# Side-chain swaps in an antibody Fv directed at KhpA

The target is the bacterial RNA-binding protein KhpA.

Target sequence: MKPLLEHMVKALVDHPDEIQVKEVIEGQTLRLQLFVHTDDIGKVIGKQGKTARAIRTVLSAAPSPHKRVQLDIME

Starting Fv: VH: QVQLVQSGAEVKKPGSSVKVSCKASGYTFTSHFIHWVRQAPGQGLEWIGVIYPKDGASAYNQKFKGRATITADKSTSTAYMELSSLRSEDTAVYYCARRDYPRYPRRRYETVWGQGTLVTVSS VL: QIQLTQSPSSLSASVGDRVTITCSASSSVLYLYWYQQKPGKAPKAWIYKTSNLASGVPSRFSGSGSGTDYTLTISSLQPEDFATYYCQQSDLTNSTFGGGTKVEIK

In silico complex, binder last:
Amino acid sequence: MKPLLEHMVKALVDHPDEIQVKEVIEGQTLRLQLFVHTDDIGKVIGKQGKTARAIRTVLSAAPSPHKRVQLDIME
Amino acid sequence: QVQLVQSGAEVKKPGSSVKVSCKASGYTFTSHFIHWVRQAPGQGLEWIGVIYPKDGASAYNQKFKGRATITADKSTSTAYMELSSLRSEDTAVYYCARRDYPRYPRRRYETVWGQGTLVTVSS
Amino acid sequence: QIQLTQSPSSLSASVGDRVTITCSASSSVLYLYWYQQKPGKAPKAWIYKTSNLASGVPSRFSGSGSGTDYTLTISSLQPEDFATYYCQQSDLTNSTFGGGTKVEIK
């Protein structure tokens, strides 16, 4: 869900006002396209992608009307 | 002028490792991601992974996870890509690239590529 | 991982022809990128964010598409357009390239 993603990302970044999430529905998949301030992109990814993986794990465990939720971290 | 200058060609045996360097100049090294891409002879482009030099954030193509390690040294403005357990199919030209952020569609947009590093894996 | 299928894999056309290259994605993407590569050279950024020309790219090139289907069009082919063109989809943790389209001048 968009609000859940926004809540998590606000805790990670220095520029929470720059967070944008676009939702795209593709069949049984909800795609969340995340934009953050360019200085904060690394904070969302983390070393070896560990932070991004943790975010994806929380999203996949949350209740959703869609079979899959996918996160795209946009440059 | 933005430049990425890569280390020279290497010949490696199967099972060994290679570490390719990519020295950046002409911009603030910590401001942009560095991508690594390879191209086997006569083949297309293949994304390996990315690093953000400011904080060391990185991500990898799942195909290379466990074999590829991408690092950055801020003091020398140099990114590195190391590939371990080399096989003959790893023979390729390896490129580093810095891409402008696509968020500013009315601004000049450039992607700067290194000159490429040929890595040959043969017994 | 999103698969990108380029079509055709190669084509031959005359100077002045309109050329269209397609890139089809296995699932929807937000941004599509195009690169031009000449033999023995590193690729060059050509089109970013689906439709925006990179620096120095001639106006005869255009990009379009949305969802899963994208095109690169050359309105009037010139001898210097002789190259291989690659599409790419990219988020920062997952990126793929298409297989390439080689454009040859008759």

All structures here are computed, and every statement about binding rests on prediction rather than measurement.

## 1. VH H35Y

The first candidate carries VH H35Y in CDR-H1, and the modelled interaction gets stronger. (Numbering is sequential along each chain, and residues without VH or VL belong to KhpA.) The histidine only grazes E75, the target's last residue, whereas the tyrosine hydrogen-bonds to it. The longer reach of the tyrosine probably explains the gain, and the swap is kept.

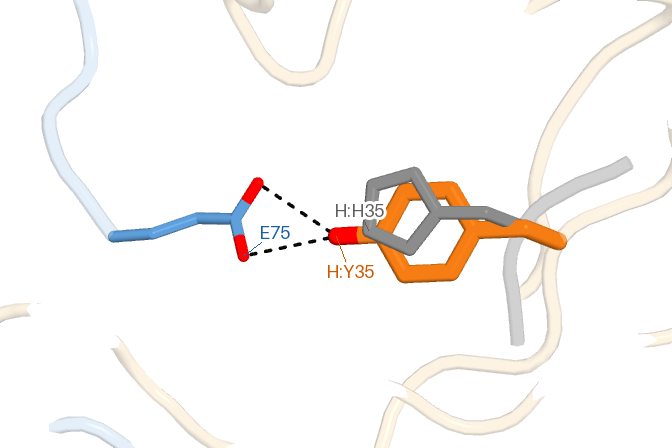
VH H35Y beside E75, with the old side chain in gray, the new one in orange and the target in blue. These views use one predicted model apiece and draw its polar contacts as dashes; the discussion ignores those that don't recur across predictions.

## 2. VH F33L

With VH F33L, also in CDR-H1, the modelled interaction is weaker than in candidate 1. Phenylalanine lies against the helix residues I41 and I45, while leucine only brushes I41. The smaller side chain seems to cover this hydrophobic patch less well, and the swap is set aside.

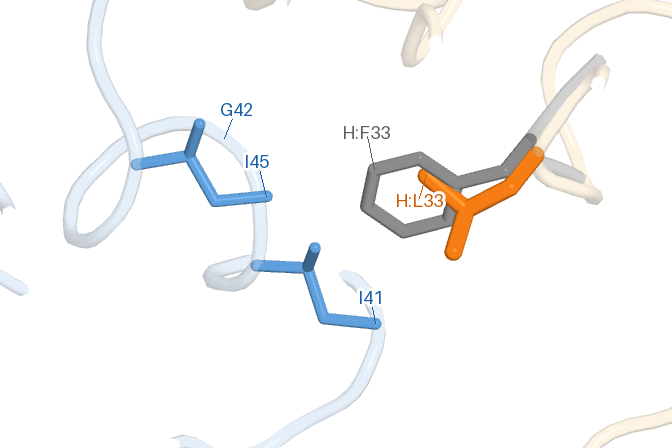
VH F33L with target residues I41, G42 and I45.

## 3. VL L30W

Placing VL L30W in CDR-L1 of candidate 1 weakens the modelled interaction. Tryptophan keeps the leucine's contacts with Q33 and M74 on the target's strands, adds V24 and D72, and hydrogen-bonds to D72. These added contacts do not explain the loss. Candidate 1 remains the best design so far.

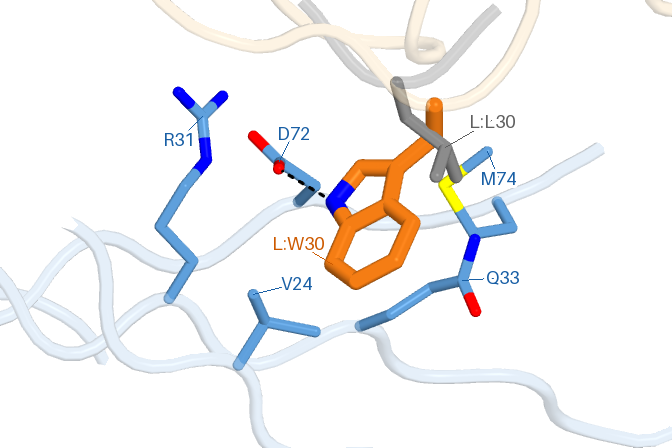
VL L30W with target residues V24, R31, Q33, D72 and M74.

## 4. VH F33L, VH P102I and VL L30W

This candidate combines VH F33L and VL L30W with VH P102I in CDR-H3, and the modelled interaction gets stronger. VH L33 rests on I41 but lacks the contact with I45. VH I102 keeps the proline's contact with E75 and adds F35. VL W30 gives up M74 but spreads over K22, V24, R31, L32, Q33 and D72, hydrogen-bonding to the last. Meanwhile VH R103 leaves T38, M74 and E75 and forms a salt bridge with E18.

Removing the proline may let CDR-H3 settle differently and so accommodate two swaps that were unfavorable singly. VH P102I is not tested alone, however, so the credit belongs to the combination. All three swaps are carried forward.

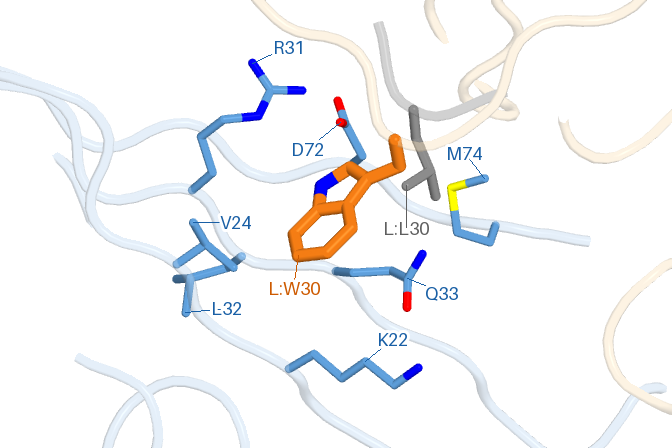
VL L30W with target residues K22, V24, R31, L32, Q33, D72 and M74.

## 5. VH D55Q

The CDR-H2 swap VH D55Q makes the modelled interaction far weaker than in candidate 4. Glutamine retains the aspartate's contact with G42, reaches K43 and hydrogen-bonds to the D39 backbone. Nearby, VH Y52 shifts from G42 toward I41 and I45 and loses its bond to the T38 backbone, while VH L33 loses I41. The longer side chain may disturb its neighbors along the helix, and it is not retained.

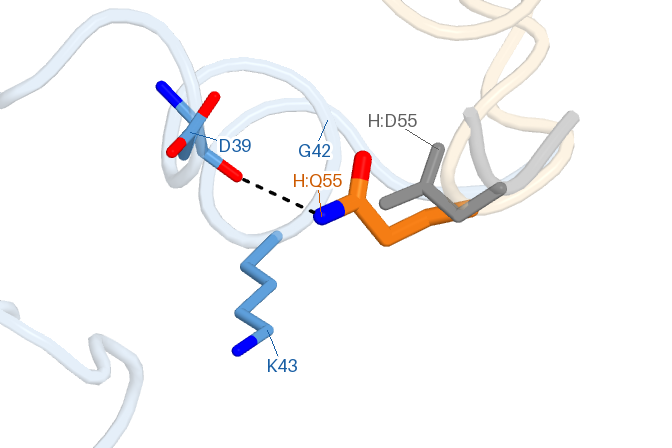
VH D55Q with target residues D39, G42 and K43.

## 6. VH Y101H

When CDR-H3 receives VH Y101H, the modelled interaction weakens sharply. Tyrosine spans T38, I41 and E75, but histidine holds only T38. The smaller, more polar ring appears unable to bridge the helix and the end of the target chain, so the tyrosine stays.

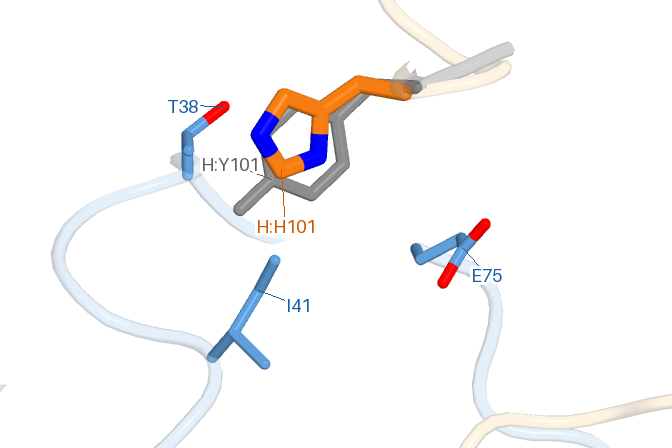
VH Y101H with target residues T38, I41 and E75.

## 7. VH A57S, VH S58T and VL W30L

Here VH A57S and VH S58T in CDR-H2 accompany the reversion VL W30L, and the modelled interaction gets much weaker. VH S57 gains a hydrogen bond to the G42 backbone but loses the alanine's contact with G46. VH T58 keeps the backbone pairing with Q48 and G49 but not with G46. VL L30 reaches only Q33 and M74. Either the looser hold on the target's loop or the reduced cover of its strands could be responsible. Candidate 4 is still the best design so far.

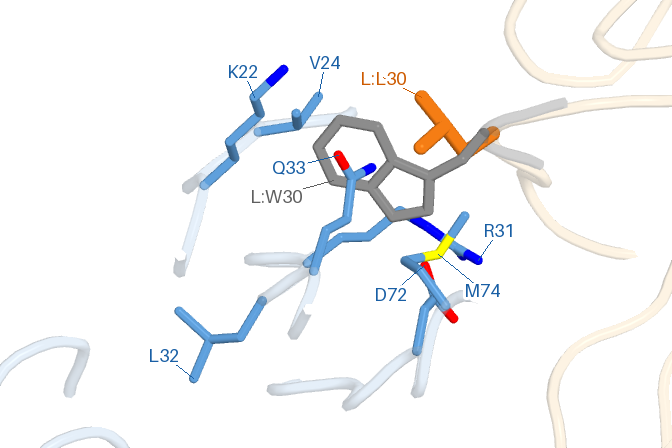
VL W30L in candidate 7, with target residues K22, V24, R31, L32, Q33, D72 and M74.

## 8. VH Y35H

Restoring the original CDR-H1 histidine through VH Y35H strengthens the modelled interaction. In candidate 4 the tyrosine makes only glancing contact with E75, whereas histidine now sits against it and forms a hydrogen bond. VH L33 and VH R99 also close in on E75, and VL Y31 meets F35, although VL W30 loses its hydrogen bond to D72.

The preference seen in candidate 1 is reversed, yet each time the favored residue is the one that bonds to E75. Which side chain can do so probably depends on its surroundings. This candidate becomes the best design so far.

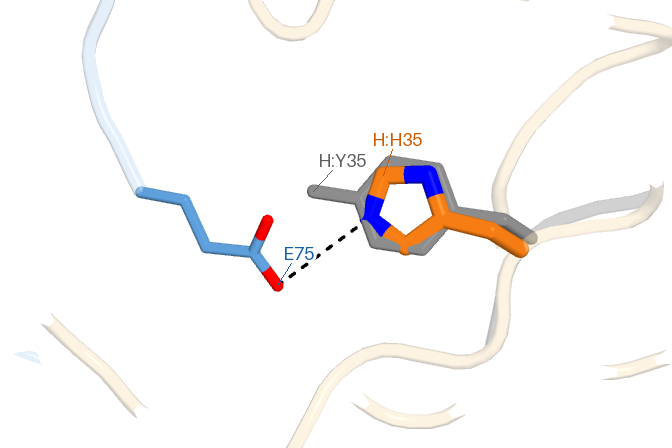
VH Y35H beside target residue E75.

## 9. VL W30L

Made alone in candidate 8, VL W30L leaves the modelled interaction far weaker. Leucine keeps Q33 and picks up M74 but surrenders K22, V24, R31, L32 and D72. Both VH I102 and VL Y31 also lose F35. The broad indole ring therefore seems to help seat the binder on the strands, though candidate 3 shows that its benefit depends on the rest of the design. Tryptophan is retained.

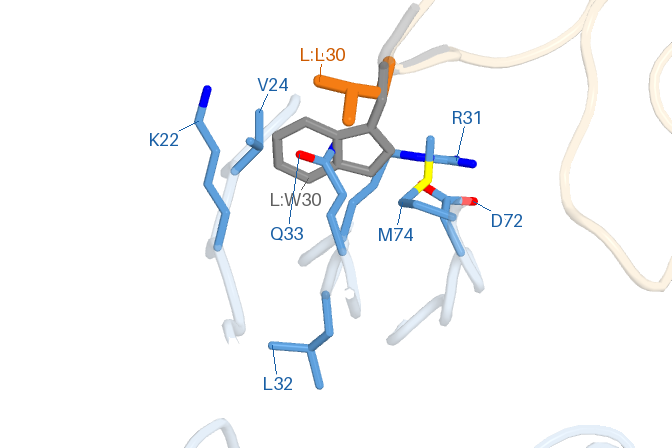
VL W30L in candidate 9, with target residues K22, V24, R31, L32, Q33, D72 and M74.

## 10. VH R99P, VH I102P and VL W30L

The CDR-H3 swaps VH R99P and VH I102P, together with VL W30L, give a much weaker modelled interaction. Uncharged VH P99 cannot replace the arginine's salt bridge to E75, and VH H35 loses its hydrogen bond there too. VH P102 lets go of F35, while VL L30 again covers only Q33 and M74. Because VL W30L is very costly by itself, the prolines' share is unknown. None of these swaps is kept.

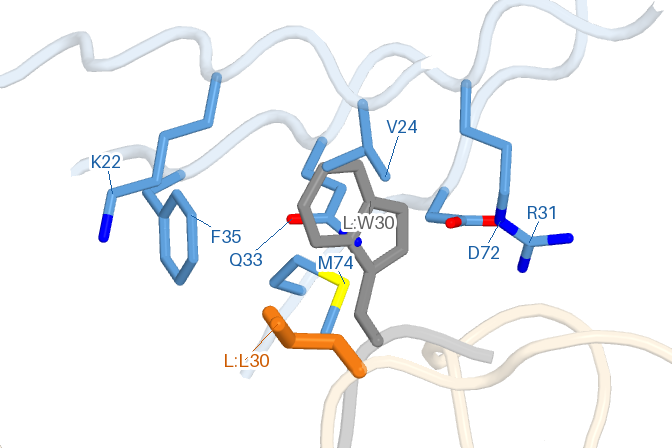
VL W30L in candidate 10, with target residues K22, V24, R31, Q33, F35, D72 and M74.

## 11. VH H35Y, VL D91T and VL L92Y

VH H35Y is joined by VL D91T and VL L92Y in CDR-L3, and the modelled interaction weakens greatly. VH Y35 still hydrogen-bonds to E75, but packing around that residue loosens. VL Y92 trades I45 for I41 and preserves the backbone pairing with I73. VL T91 only skims the target, losing the aspartate's salt bridge to R56 and its bond to the I73 backbone. That loss is a plausible cause, though this candidate cannot isolate it. Candidate 8 stands.

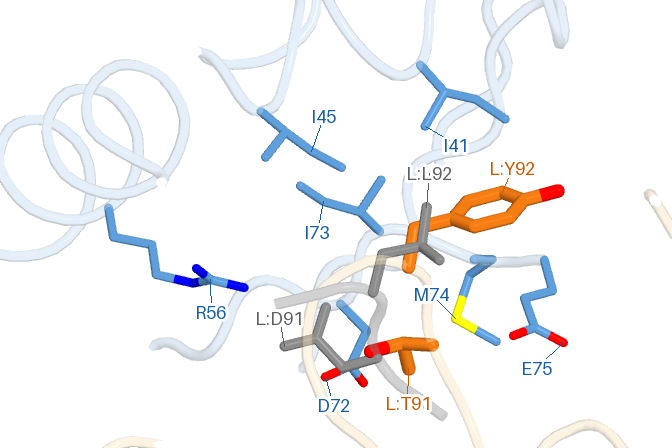
VL L92Y and VL D91T with target residues I41, I45, R56, D72, I73, M74 and E75.

## 12. VL D91M

With VL D91M as the only swap, the modelled interaction becomes far weaker. Methionine lies against D72 and M74 and removes a negative charge close to D72, which might seem helpful. It also forfeits the salt bridge to R56 and the hydrogen bond to the I73 backbone, and VL W30 slips off R31 and L32. The aspartate's polar bonds apparently outweigh any repulsion, and it stays.

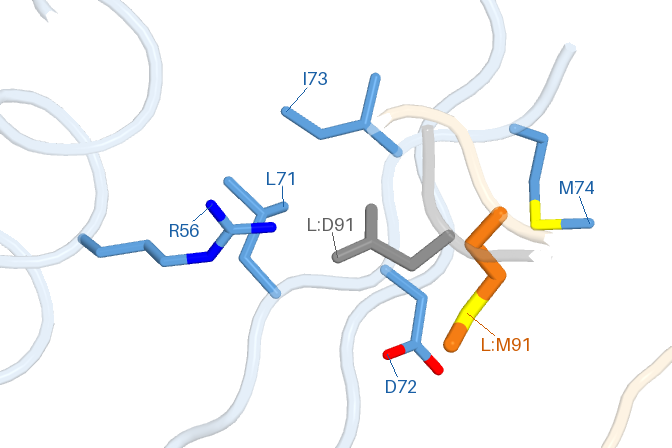
VL D91M with target residues R56, L71, D72, I73 and M74.

## 13. VH Y104G

VH Y104G in CDR-H3 greatly weakens the modelled interaction. The tyrosine hydrogen-bonds to E18, whereas glycine makes no lasting contact, and neighboring VH R103 no longer rests on Q20. Both the missing bond and a more flexible loop may contribute. The swap is discarded.

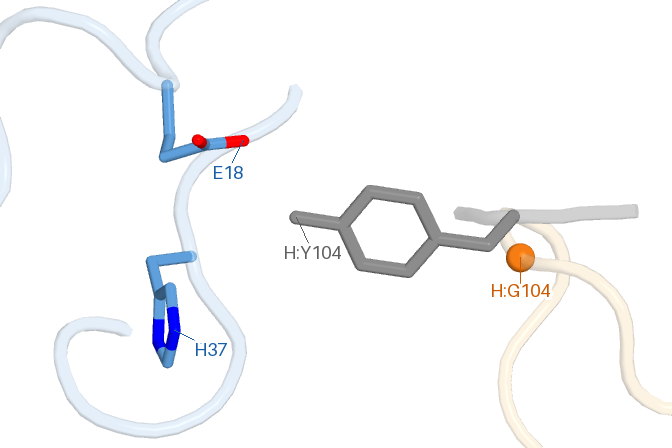
VH Y104G with target residues E18 and H37.

## 14. VH R103D

After the CDR-H3 charge reversal VH R103D, the modelled interaction is much weaker. Arginine forms a salt bridge with E18, hydrogen-bonds to its backbone and to Q20, and lies along Q20 and F35. Aspartate holds none of these, probably because it is short and shares the charge of E18. The losses spread along the loop: VH Y101 releases I41, VH I102 releases F35 and VH Y104 releases E18. Arginine is kept.

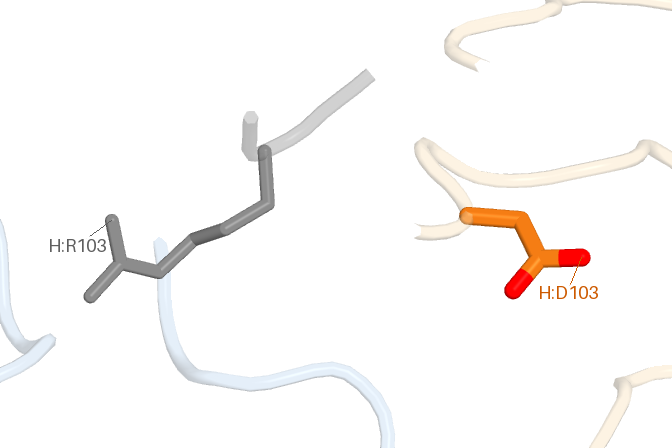
VH R103D, with the old binder overlaid on the new pose and no target residue near enough to be drawn.

## 15. VH Y101V

Introducing VH Y101V into CDR-H3 yields a far weaker modelled interaction than candidate 8 has. Valine keeps E75 but loses T38 and I41. Histidine in candidate 6 kept only T38, so the two results suggest that a side chain needs the tyrosine's length to touch both surfaces. The swap is not adopted.

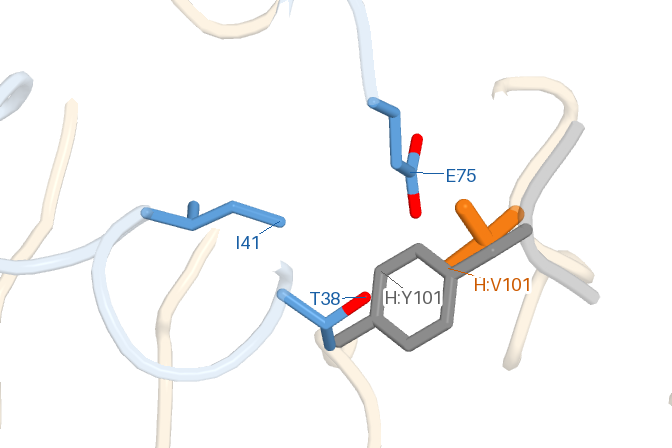
VH Y101V with target residues T38, I41 and E75.

## What KhpA wants from a binder

The best design overall is candidate 8, which differs from the start by VH F33L, VH P102I and VL L30W. Its modelled interaction is far stronger than that of the starting Fv, and its interface is predicted with confidence.

Final Fv: VH: QVQLVQSGAEVKKPGSSVKVSCKASGYTFTSHLIHWVRQAPGQGLEWIGVIYPKDGASAYNQKFKGRATITADKSTSTAYMELSSLRSEDTAVYYCARRDYIRYPRRRYETVWGQGTLVTVSS VL: QIQLTQSPSSLSASVGDRVTITCSASSSVWYLYWYQQKPGKAPKAWIYKTSNLASGVPSRFSGSGSGTDYTLTISSLQPEDFATYYCQQSDLTNSTFGGGTKVEIK

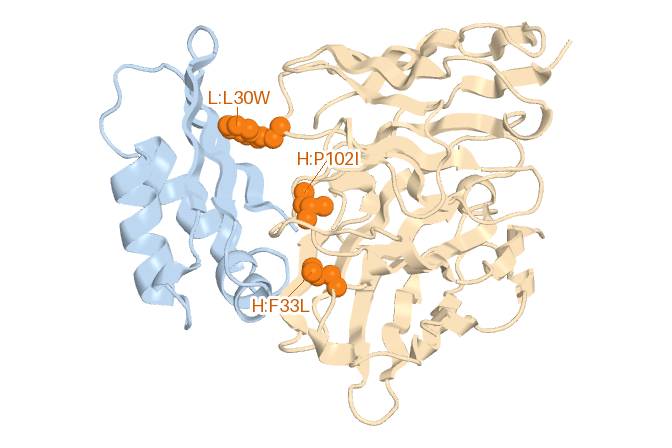
The whole final complex, with KhpA in pale blue, the Fv in pale orange and the side chains that differ from the start as orange spheres.

On the target's strands, the predictions favor a broad aromatic side chain, VL W30, in the company of the aliphatic VH L33 and VH I102. In CDR-H3 they favor a long aromatic, VH Y101, spanning T38, I41 and E75, and both the positive VH R103 and the hydrogen-bonding VH Y104 facing E18. In CDR-L3 they favor the acidic VL D91 opposite R56, despite nearby D72.

E75 is best served in these models by a well-placed hydrogen-bond donor, here VH H35, alongside the salt bridge from VH R99. The small VH A57 and the backbone pairings of VH S58 and VL L92 also persist, although these positions and VH R99 are changed only in combinations.

The predictions disfavor shrinking the aromatic contacts, reversing the charge of VH R103, making VL D91 hydrophobic and lengthening VH D55 to glutamine. Extra contacts do not guarantee a stronger modelled interaction, and swaps that weaken it singly can belong to a combination that strengthens it.